The starting design was a nanobody that sat with all three of its CDR loops against a largely helical surface of its target, a HigA family addiction module antidote protein from Oceanospirillaceae. Every structure and outcome described here was computed, and none was measured.

Target sequence: MKSSLHLRKPEHPGRFLDRCYLKAMNINQSDLARELGISRRRINEIVNGQRAITADTALKLSYFFGTHPMIWLEKQQLWELYCVTRHRLR

Starting nanobody sequence: EVQLVESGGGLVQPGRSLTLSCAASGFTVSDYRMGWYRQAPGKQRELVAAIEDGYIEYADSVKGRFTISRDNAKNSIYLQMNSLRPEDTALYYCARIVSYRGGTNYVWGQGTQVTVSS

Backbone model:
């Protein structure tokens, strides 16, 4: 594959969650973890861009925040596409 | 400061069209669910249309006549209203919509009046 494929680095969906929902609304990670039934460690890894948002997590976020579940999954897919493309560049 | 400013309302005859605009400041419209609501005198405010990323929702009463859209470069949303009817007469509001802990946090504009009368 040629190295001419250029993808703009997208925001990790966990960073988006933190920026637009947690920080903007003063929701701490411990409270979110409790409300979603997800470990605090897992939430921390997500918001720091170190863990993927799975379909299960996306559904839980959609119920809690009243969003369409695909907004989380589309951002996750874009991030994954970026990571694969970056890995294949030499 | 978060603000929404609606424009484009007016008096029109039935069957005509109007385009409402909502300019946002203090936040990015593409980061949030955005919507148009309307409130007729003596009635509750009701959702007309909402846009969230590429996902769009319409009230049944406006499907096929109204179109919501977003222009990220202008940080704005729009409502194209075709085939207007007298029952569409209302004060129309732009909103940023976030649900949280079973409630909904709204940022509202001041509203723009649409009056459909022969």
């Amino acid at each position: 594959m040629k190295s001419s494929l250029h993808l703009r680095k997208p925001e990790h969906p966990g960073r988006f969650l933190d920026r637009c929902y947690l920080k903007a609304m003063n929701i701490n990670q411990s409270d979110l973890a409790r409300e979603l039934g997800i470990s605090r460690r897992r939430i921390n890894e997500i918001v720091n861009g170190q863990r993927a948002i799975t379909a299960d997590t996306a559904l839980k976020l959609s119920y809690f925040f009243g969003t369409h579940p695909m907004i989380w999954l589309e951002k996750q897919q874009l991030w994954e596409l970026y990571c694969v493309t970056r890995h294949r560049l030499r | 400061e978060v603000q929404l400013v609606e424009s484009g309302g007016g008096l029109v005859q039935p069957g005509r069209s109007l385009t409402l605009s909502c300019a946002a400041s203090g936040f990015t419209v593409s980061d949030y669910r955005m919507g148009w609501y309307r409130q007729a005198p003596g009635k509750q405010r009701e959702l007309v249309a909402a846009i969230e990323d590429g996902y769009i929702e319409y009230a049944d009463s406006v499907k096929g006549r109204f179109t919501i859209s977003r222009d990220n470069a202008k940080n704005s949303i729009y409502l194209q209203m075709n085939s207007l009817r007298p029952e569409d007469t209302a004060l129309y509001y732009c909103a940023r919509i976030v649900s949280y802990r079973g409630g909904t946090n709204y940022v509202w504009g001041q509203g723009t009046q649409v009056t459909v009368s022969s």

Residues are numbered sequentially along each chain, without an antibody numbering scheme. In CDR1, the binder's D31 lay against target F16 and C20 and formed a salt bridge with R19, while binder Y32 touched target C20 and hydrogen-bonded to its backbone. In CDR2, E52 rested on target T67, H68 and I71 and hydrogen-bonded to the H68 backbone. Its neighbor D53 touched target I71, near the like charge of E74, and binder Y55 covered target H68, M70 and E74, with a hydrogen bond to E74.

In CDR3, V98 met target Y21 and M25, S99 shared a backbone hydrogen bond with target F65, and Y100 leaned on target I27 and F64. Binder R101 also touched F64 and formed a salt bridge with the target's own D31, while lying near the positive charge of target R34. Each step below made one replacement in the binder and was compared with the parent, the best design up to that point.

The first step was D31L, and its predicted effect was strongly negative. The aspartate had paired with target R19 while resting on F16 and C20; with leucine, the nanobody could not be placed reliably on the target. Leucine has a similar branched shape but no charge, so the missing salt bridge was a likely cause.

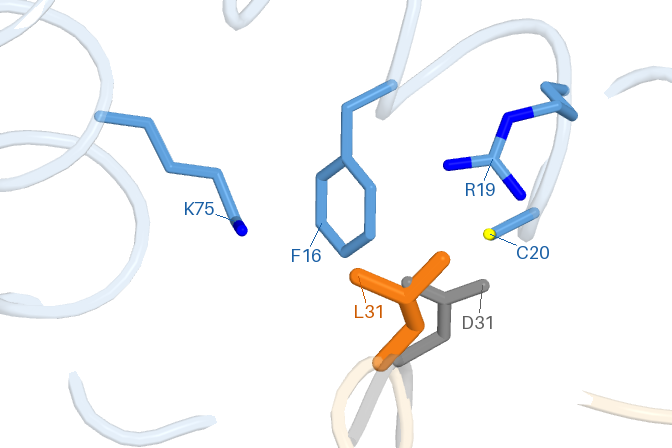
D31L, overlaid on the parent's pose near target F16, R19, C20 and K75, with the old side chain in gray, the new one in orange and target residues in blue. Dashes in these pictures mark polar contacts in a single prediction; the description keeps to bonds found in a majority of the models.

Y55R was computed to be unfavorable. Tyrosine had spread over target H68 and M70 and hydrogen-bonded to E74. An arginine might in principle pair with that glutamate, but the variant gave no dependable binding pose to support the idea. A positive charge was apparently a poor exchange for the ring and its hydroxyl.

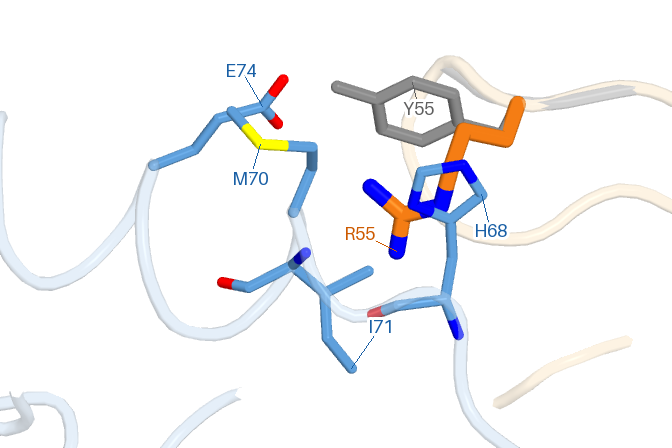
Y55R, overlaid on the parent's pose, with target H68, M70, I71 and E74.

For D31T, the predicted effect was large and negative, and the binder's position on the target became uncertain. Threonine is small and polar, but its hydroxyl cannot reproduce the charge pairing of aspartate with target R19. Polarity alone seemed insufficient here.

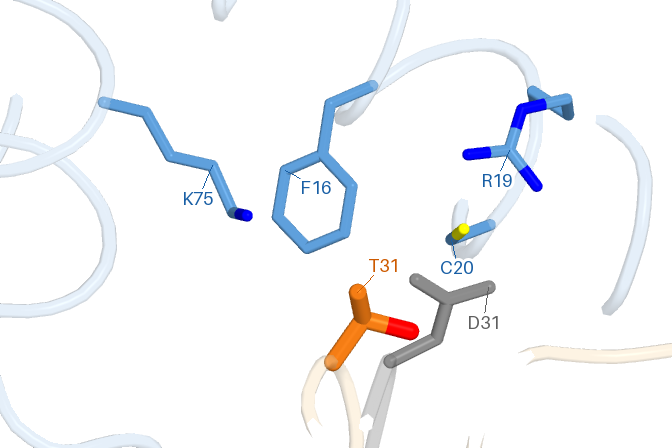
D31T beside target F16, R19, C20 and K75.

V98L, in CDR3, was computed to be favorable, and this variant became the parent. Leucine touched the same target residues as valine, Y21 and M25, and its extra carbon may have let it fit that hydrophobic surface more closely. Elsewhere, binder R101 gained a backbone-to-backbone hydrogen bond with target F64, while binder E52 stopped resting against target H68. A replacement can thus keep its own partners and still shift contacts in other parts of an interface.

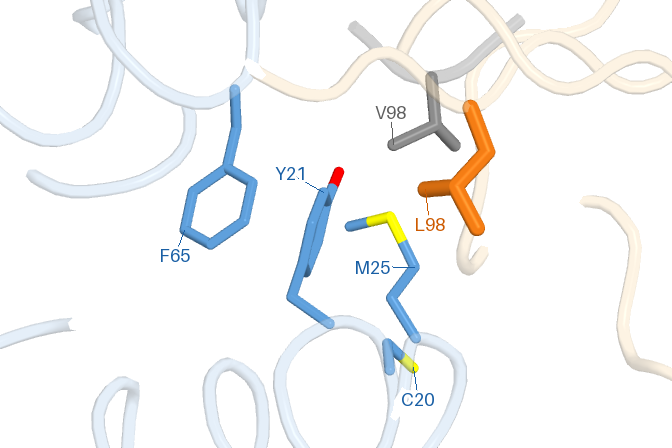
V98L with target C20, Y21, M25 and F65.

The predicted effect of D53G was positive, and it was carried forward together with V98L. The aspartate had touched target I71 but also held a negative charge near target E74. Glycine made no lasting contact with the target, so the gain probably came from relief of that repulsion, perhaps helped by glycine's greater backbone freedom. Giving up a contact can pay when the side chain making it carries an ill-suited charge.

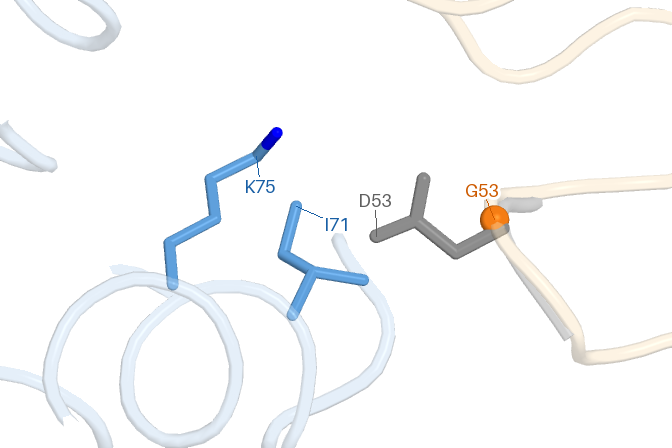
D53G near target I71 and K75.

Y32F was computed to be roughly neutral, so the parent kept its tyrosine. Phenylalanine still lay against target C20 but, lacking the hydroxyl, lost the hydrogen bond to that residue's backbone. This suggested that the bond contributed little, as can happen when water serves a polar group about equally well.

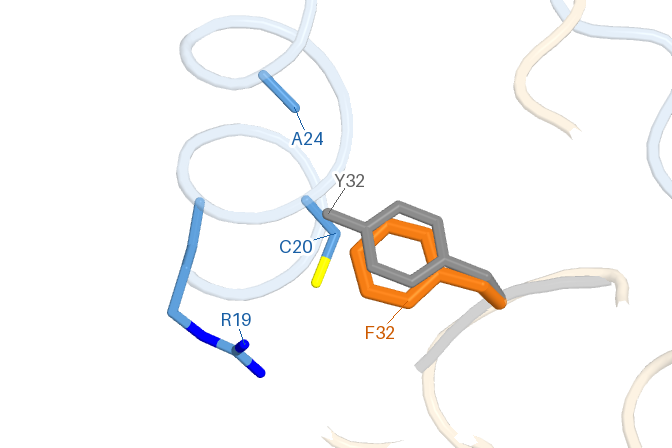
Y32F alongside target R19, C20 and A24.

E52T had a strongly negative predicted effect. In this parent, the glutamate ran along target T67, H68 and I71 and hydrogen-bonded to the H68 backbone. No trustworthy pose emerged with threonine, which is uncharged and was probably too short to make the same bond.

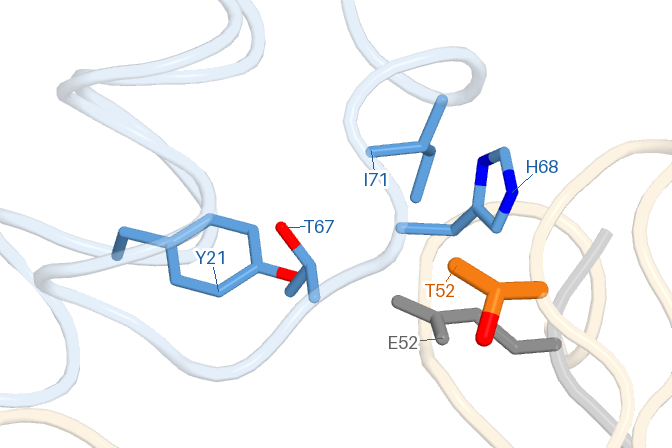
E52T with target Y21, T67, H68 and I71.

Next came Y55N, computed to be highly unfavorable. Asparagine kept a contact with target H68 but no longer reached M70 or E74, and the hydrogen bond to E74 disappeared. Although an amide can donate hydrogen bonds, this short side chain seemed unable to span the surface that tyrosine had covered.

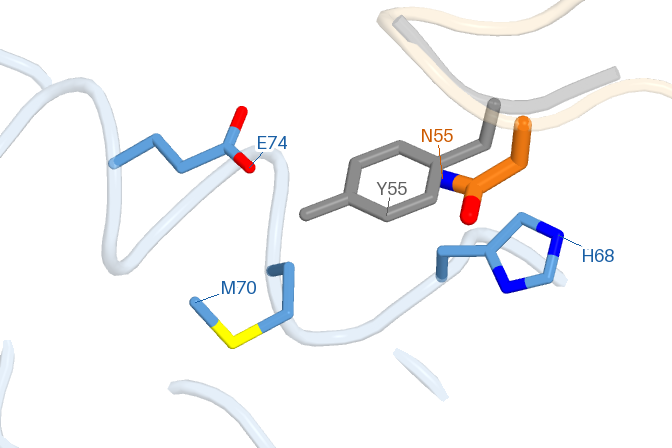
Y55N beside target H68, M70 and E74.

With D31G, the predicted effect was negative by a wide margin. Glycine removed the side chain that had met target F16, C20 and R19, and the complex had no well-defined arrangement. The contrast with D53G was instructive: the same chemical change had opposite outcomes, plausibly because one aspartate faced an arginine and the other lay near a glutamate.

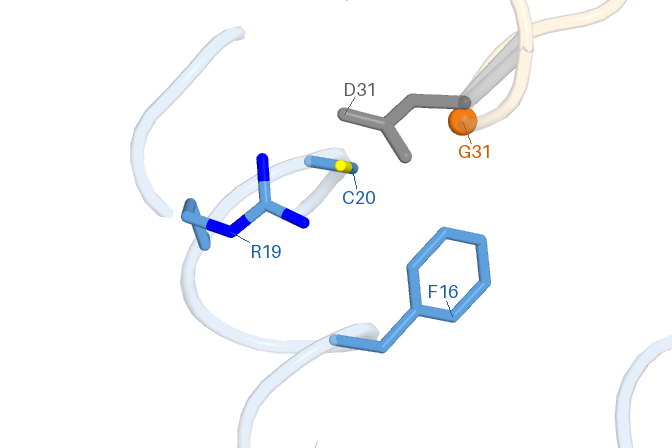
D31G near target F16, R19 and C20.

Y55T was computed to be very unfavorable. Its pose was too uncertain for new contacts to be read. Like asparagine, threonine is much smaller than tyrosine, and its hydroxyl, held close to the backbone, presumably could not stand in for one presented to target E74 at the tip of a ring.

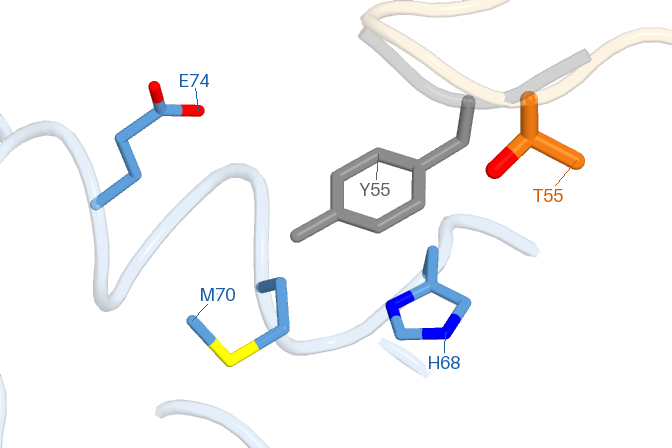
Y55T with target H68, M70 and E74.

The step to E52P produced a large negative predicted effect and left the binder without a reliable placement. Proline has no side-chain group to take over the glutamate's hydrogen bond to the backbone of target H68. Its ring also restricts the binder's backbone, which may have disturbed CDR2.

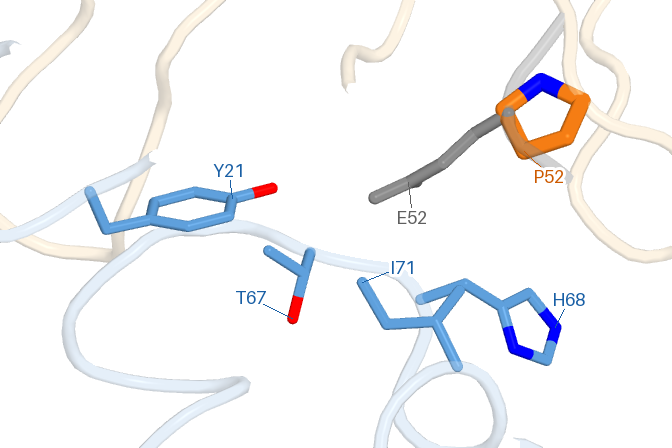
E52P, overlaid on the parent's pose, near target Y21, T67, H68 and I71.

The predicted effect of L98I was about neutral, and leucine stayed. Isoleucine, which is the same size but branches closer to the backbone, touched target Y21 and M25 just as leucine had. In this parent, either shape appeared to serve.

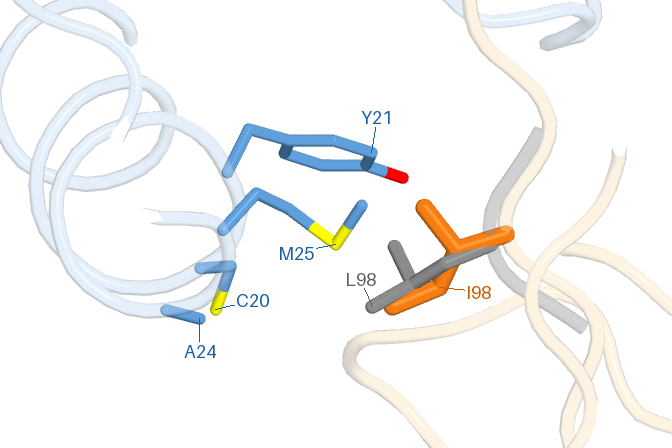
L98I among target C20, Y21, A24 and M25.

Y100K was computed to be favorable and joined V98L and D53G in the parent. Just before the replacement, the tyrosine lay against target M25, I27 and F64; lysine kept those partners and added F65. It formed no salt bridge, so the benefit may have come from its long, flexible hydrocarbon stem settling along the hydrophobic patch more easily than a rigid ring. Lysine can provide nonpolar contact despite its charged tip.

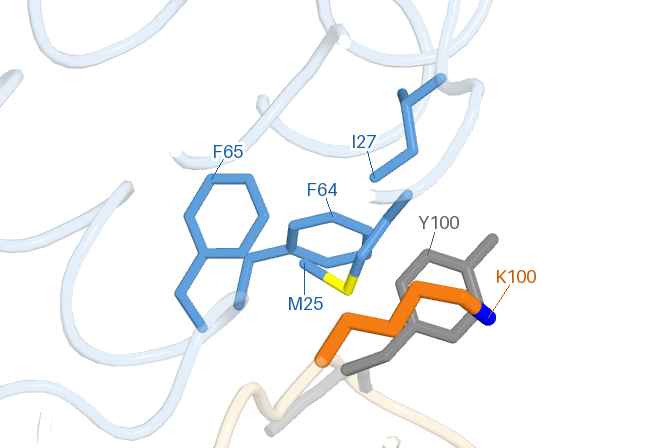
Y100K with target M25, I27, F64 and F65.

E52L had a negative predicted effect. Leucine preserved the contacts with target T67 and I71 but could not hydrogen-bond to the H68 backbone, which pointed to that bond as part of the glutamate's value. The penalty was milder than those of threonine and proline on an earlier parent, possibly because leucine still filled much of the same space.

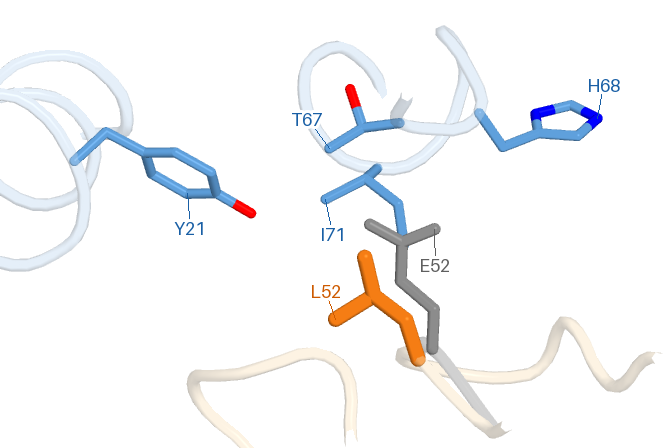
E52L beside target Y21, T67, H68 and I71.

N105L, further along CDR3, was computed to make little difference and was not kept. The asparagine had only grazed target M25, whereas leucine rested against it, and binder L98 picked up a contact with target A24. The added contacts did not explain the flat outcome, a reminder that a fuller interface need not be a better one.

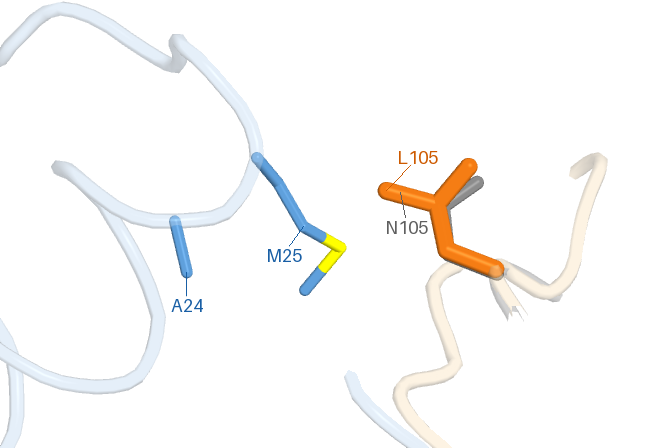
N105L near target A24 and M25.

L98I was tried again, now on the parent carrying K100, and was computed to be unfavorable. Both side chains still met target Y21 and M25, so the contacts offered no reason for the difference from the earlier attempt. The nearby lysine may have changed how the loop accommodated isoleucine. In any case, a neutral result on one parent did not transfer to the next.

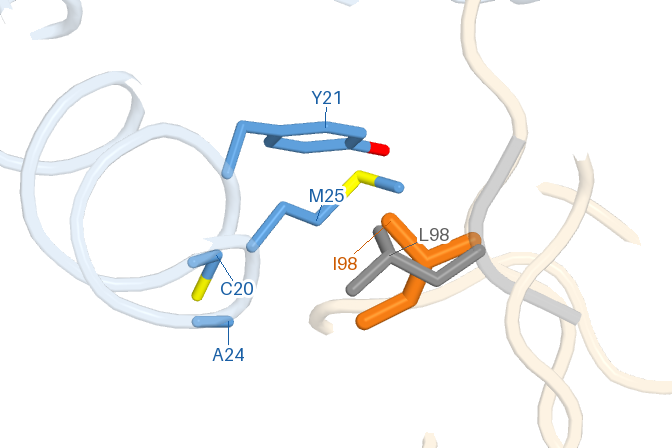
L98I with target C20, Y21, A24 and M25.

For D31I, the predicted effect was strongly negative. Isoleucine remained against target F16 and C20, while the salt bridge with R19 was gone. Because the other contacts survived, this variant gave clearer support to the inference that the charge pair was what made aspartate valuable.

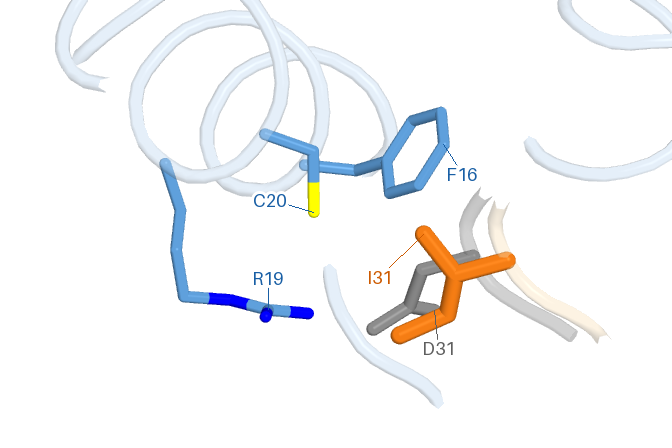
D31I beside target F16, R19 and C20.

The predicted effect of K100T was negative, so the parent kept its lysine. Threonine still touched target M25, F64 and F65 but lost the contact with I27, probably because it was too short to reach. Of the three side chains seen at this position, only lysine met both I27 and F65, which suggested that spanning the whole patch was its advantage.

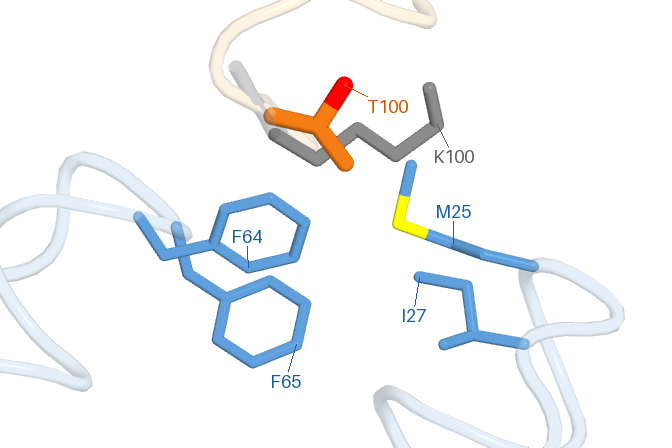
K100T alongside target M25, I27, F64 and F65.

D31N was computed to be unfavorable. Asparagine, nearly identical to aspartate in shape, also kept the contacts with target F16 and C20 and lost the salt bridge with R19. Its similar geometry and polarity may explain why it cost less than the other replacements at this position, but it evidently could not make up for the charge.

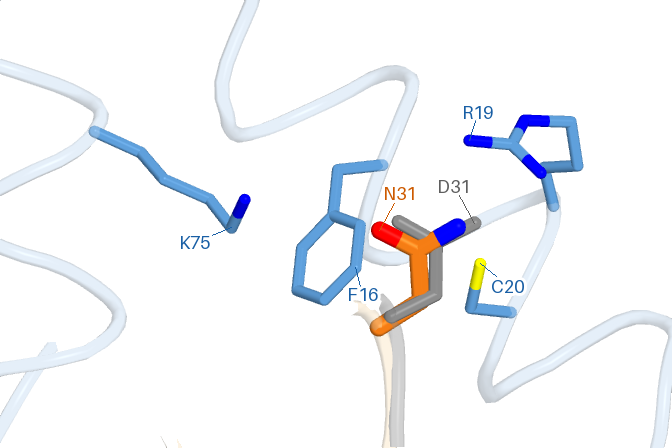
D31N with target F16, R19, C20 and K75.

The best design overall was V98L+D53G+Y100K. Relative to the starting nanobody, the combined predicted effect was strongly positive, and the interface was modelled with confidence.

Final nanobody sequence: EVQLVESGGGLVQPGRSLTLSCAASGFTVSDYRMGWYRQAPGKQRELVAAIEGGYIEYADSVKGRFTISRDNAKNSIYLQMNSLRPEDTALYYCARILSKRGGTNYVWGQGTQVTVSS

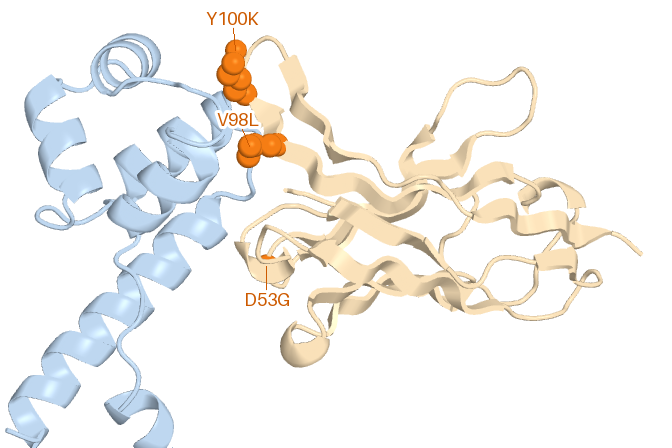
The whole final complex, with the target in pale blue, the binder in pale orange and the side chains that differ from the start as orange spheres.

In the final model, binder D31, E52 and Y55 retained their polar links to the target, while L98 and K100 covered its hydrophobic patch. Binder R101 now formed its salt bridge with target E35, besides touching F64 and sharing a backbone hydrogen bond with it. Binder Y32 still rested on target C20, though without its original hydrogen bond.

Taken together, the predictions favored a binder with three particular anchors in CDR1 and CDR2: an aspartate at position 31 to pair with target R19, a glutamate at 52 to reach the backbone of target H68, and a tyrosine at 55 to cover target H68 and M70 while bonding to E74. Position 32 accepted either tyrosine or phenylalanine, and position 53 did better as glycine than as aspartate. In CDR3, they favored aliphatic side chains with some reach: leucine at 98 against target Y21 and M25, and lysine at 100 along target M25, I27, F64 and F65, with no evident reward for extra hydrophobic contact at 105. They argued against removing the charge at 31, giving up the hydrogen bond at 52, replacing the ring at 55, shortening the side chains at 98 or 100, and leaving an acidic residue at 53 near target E74.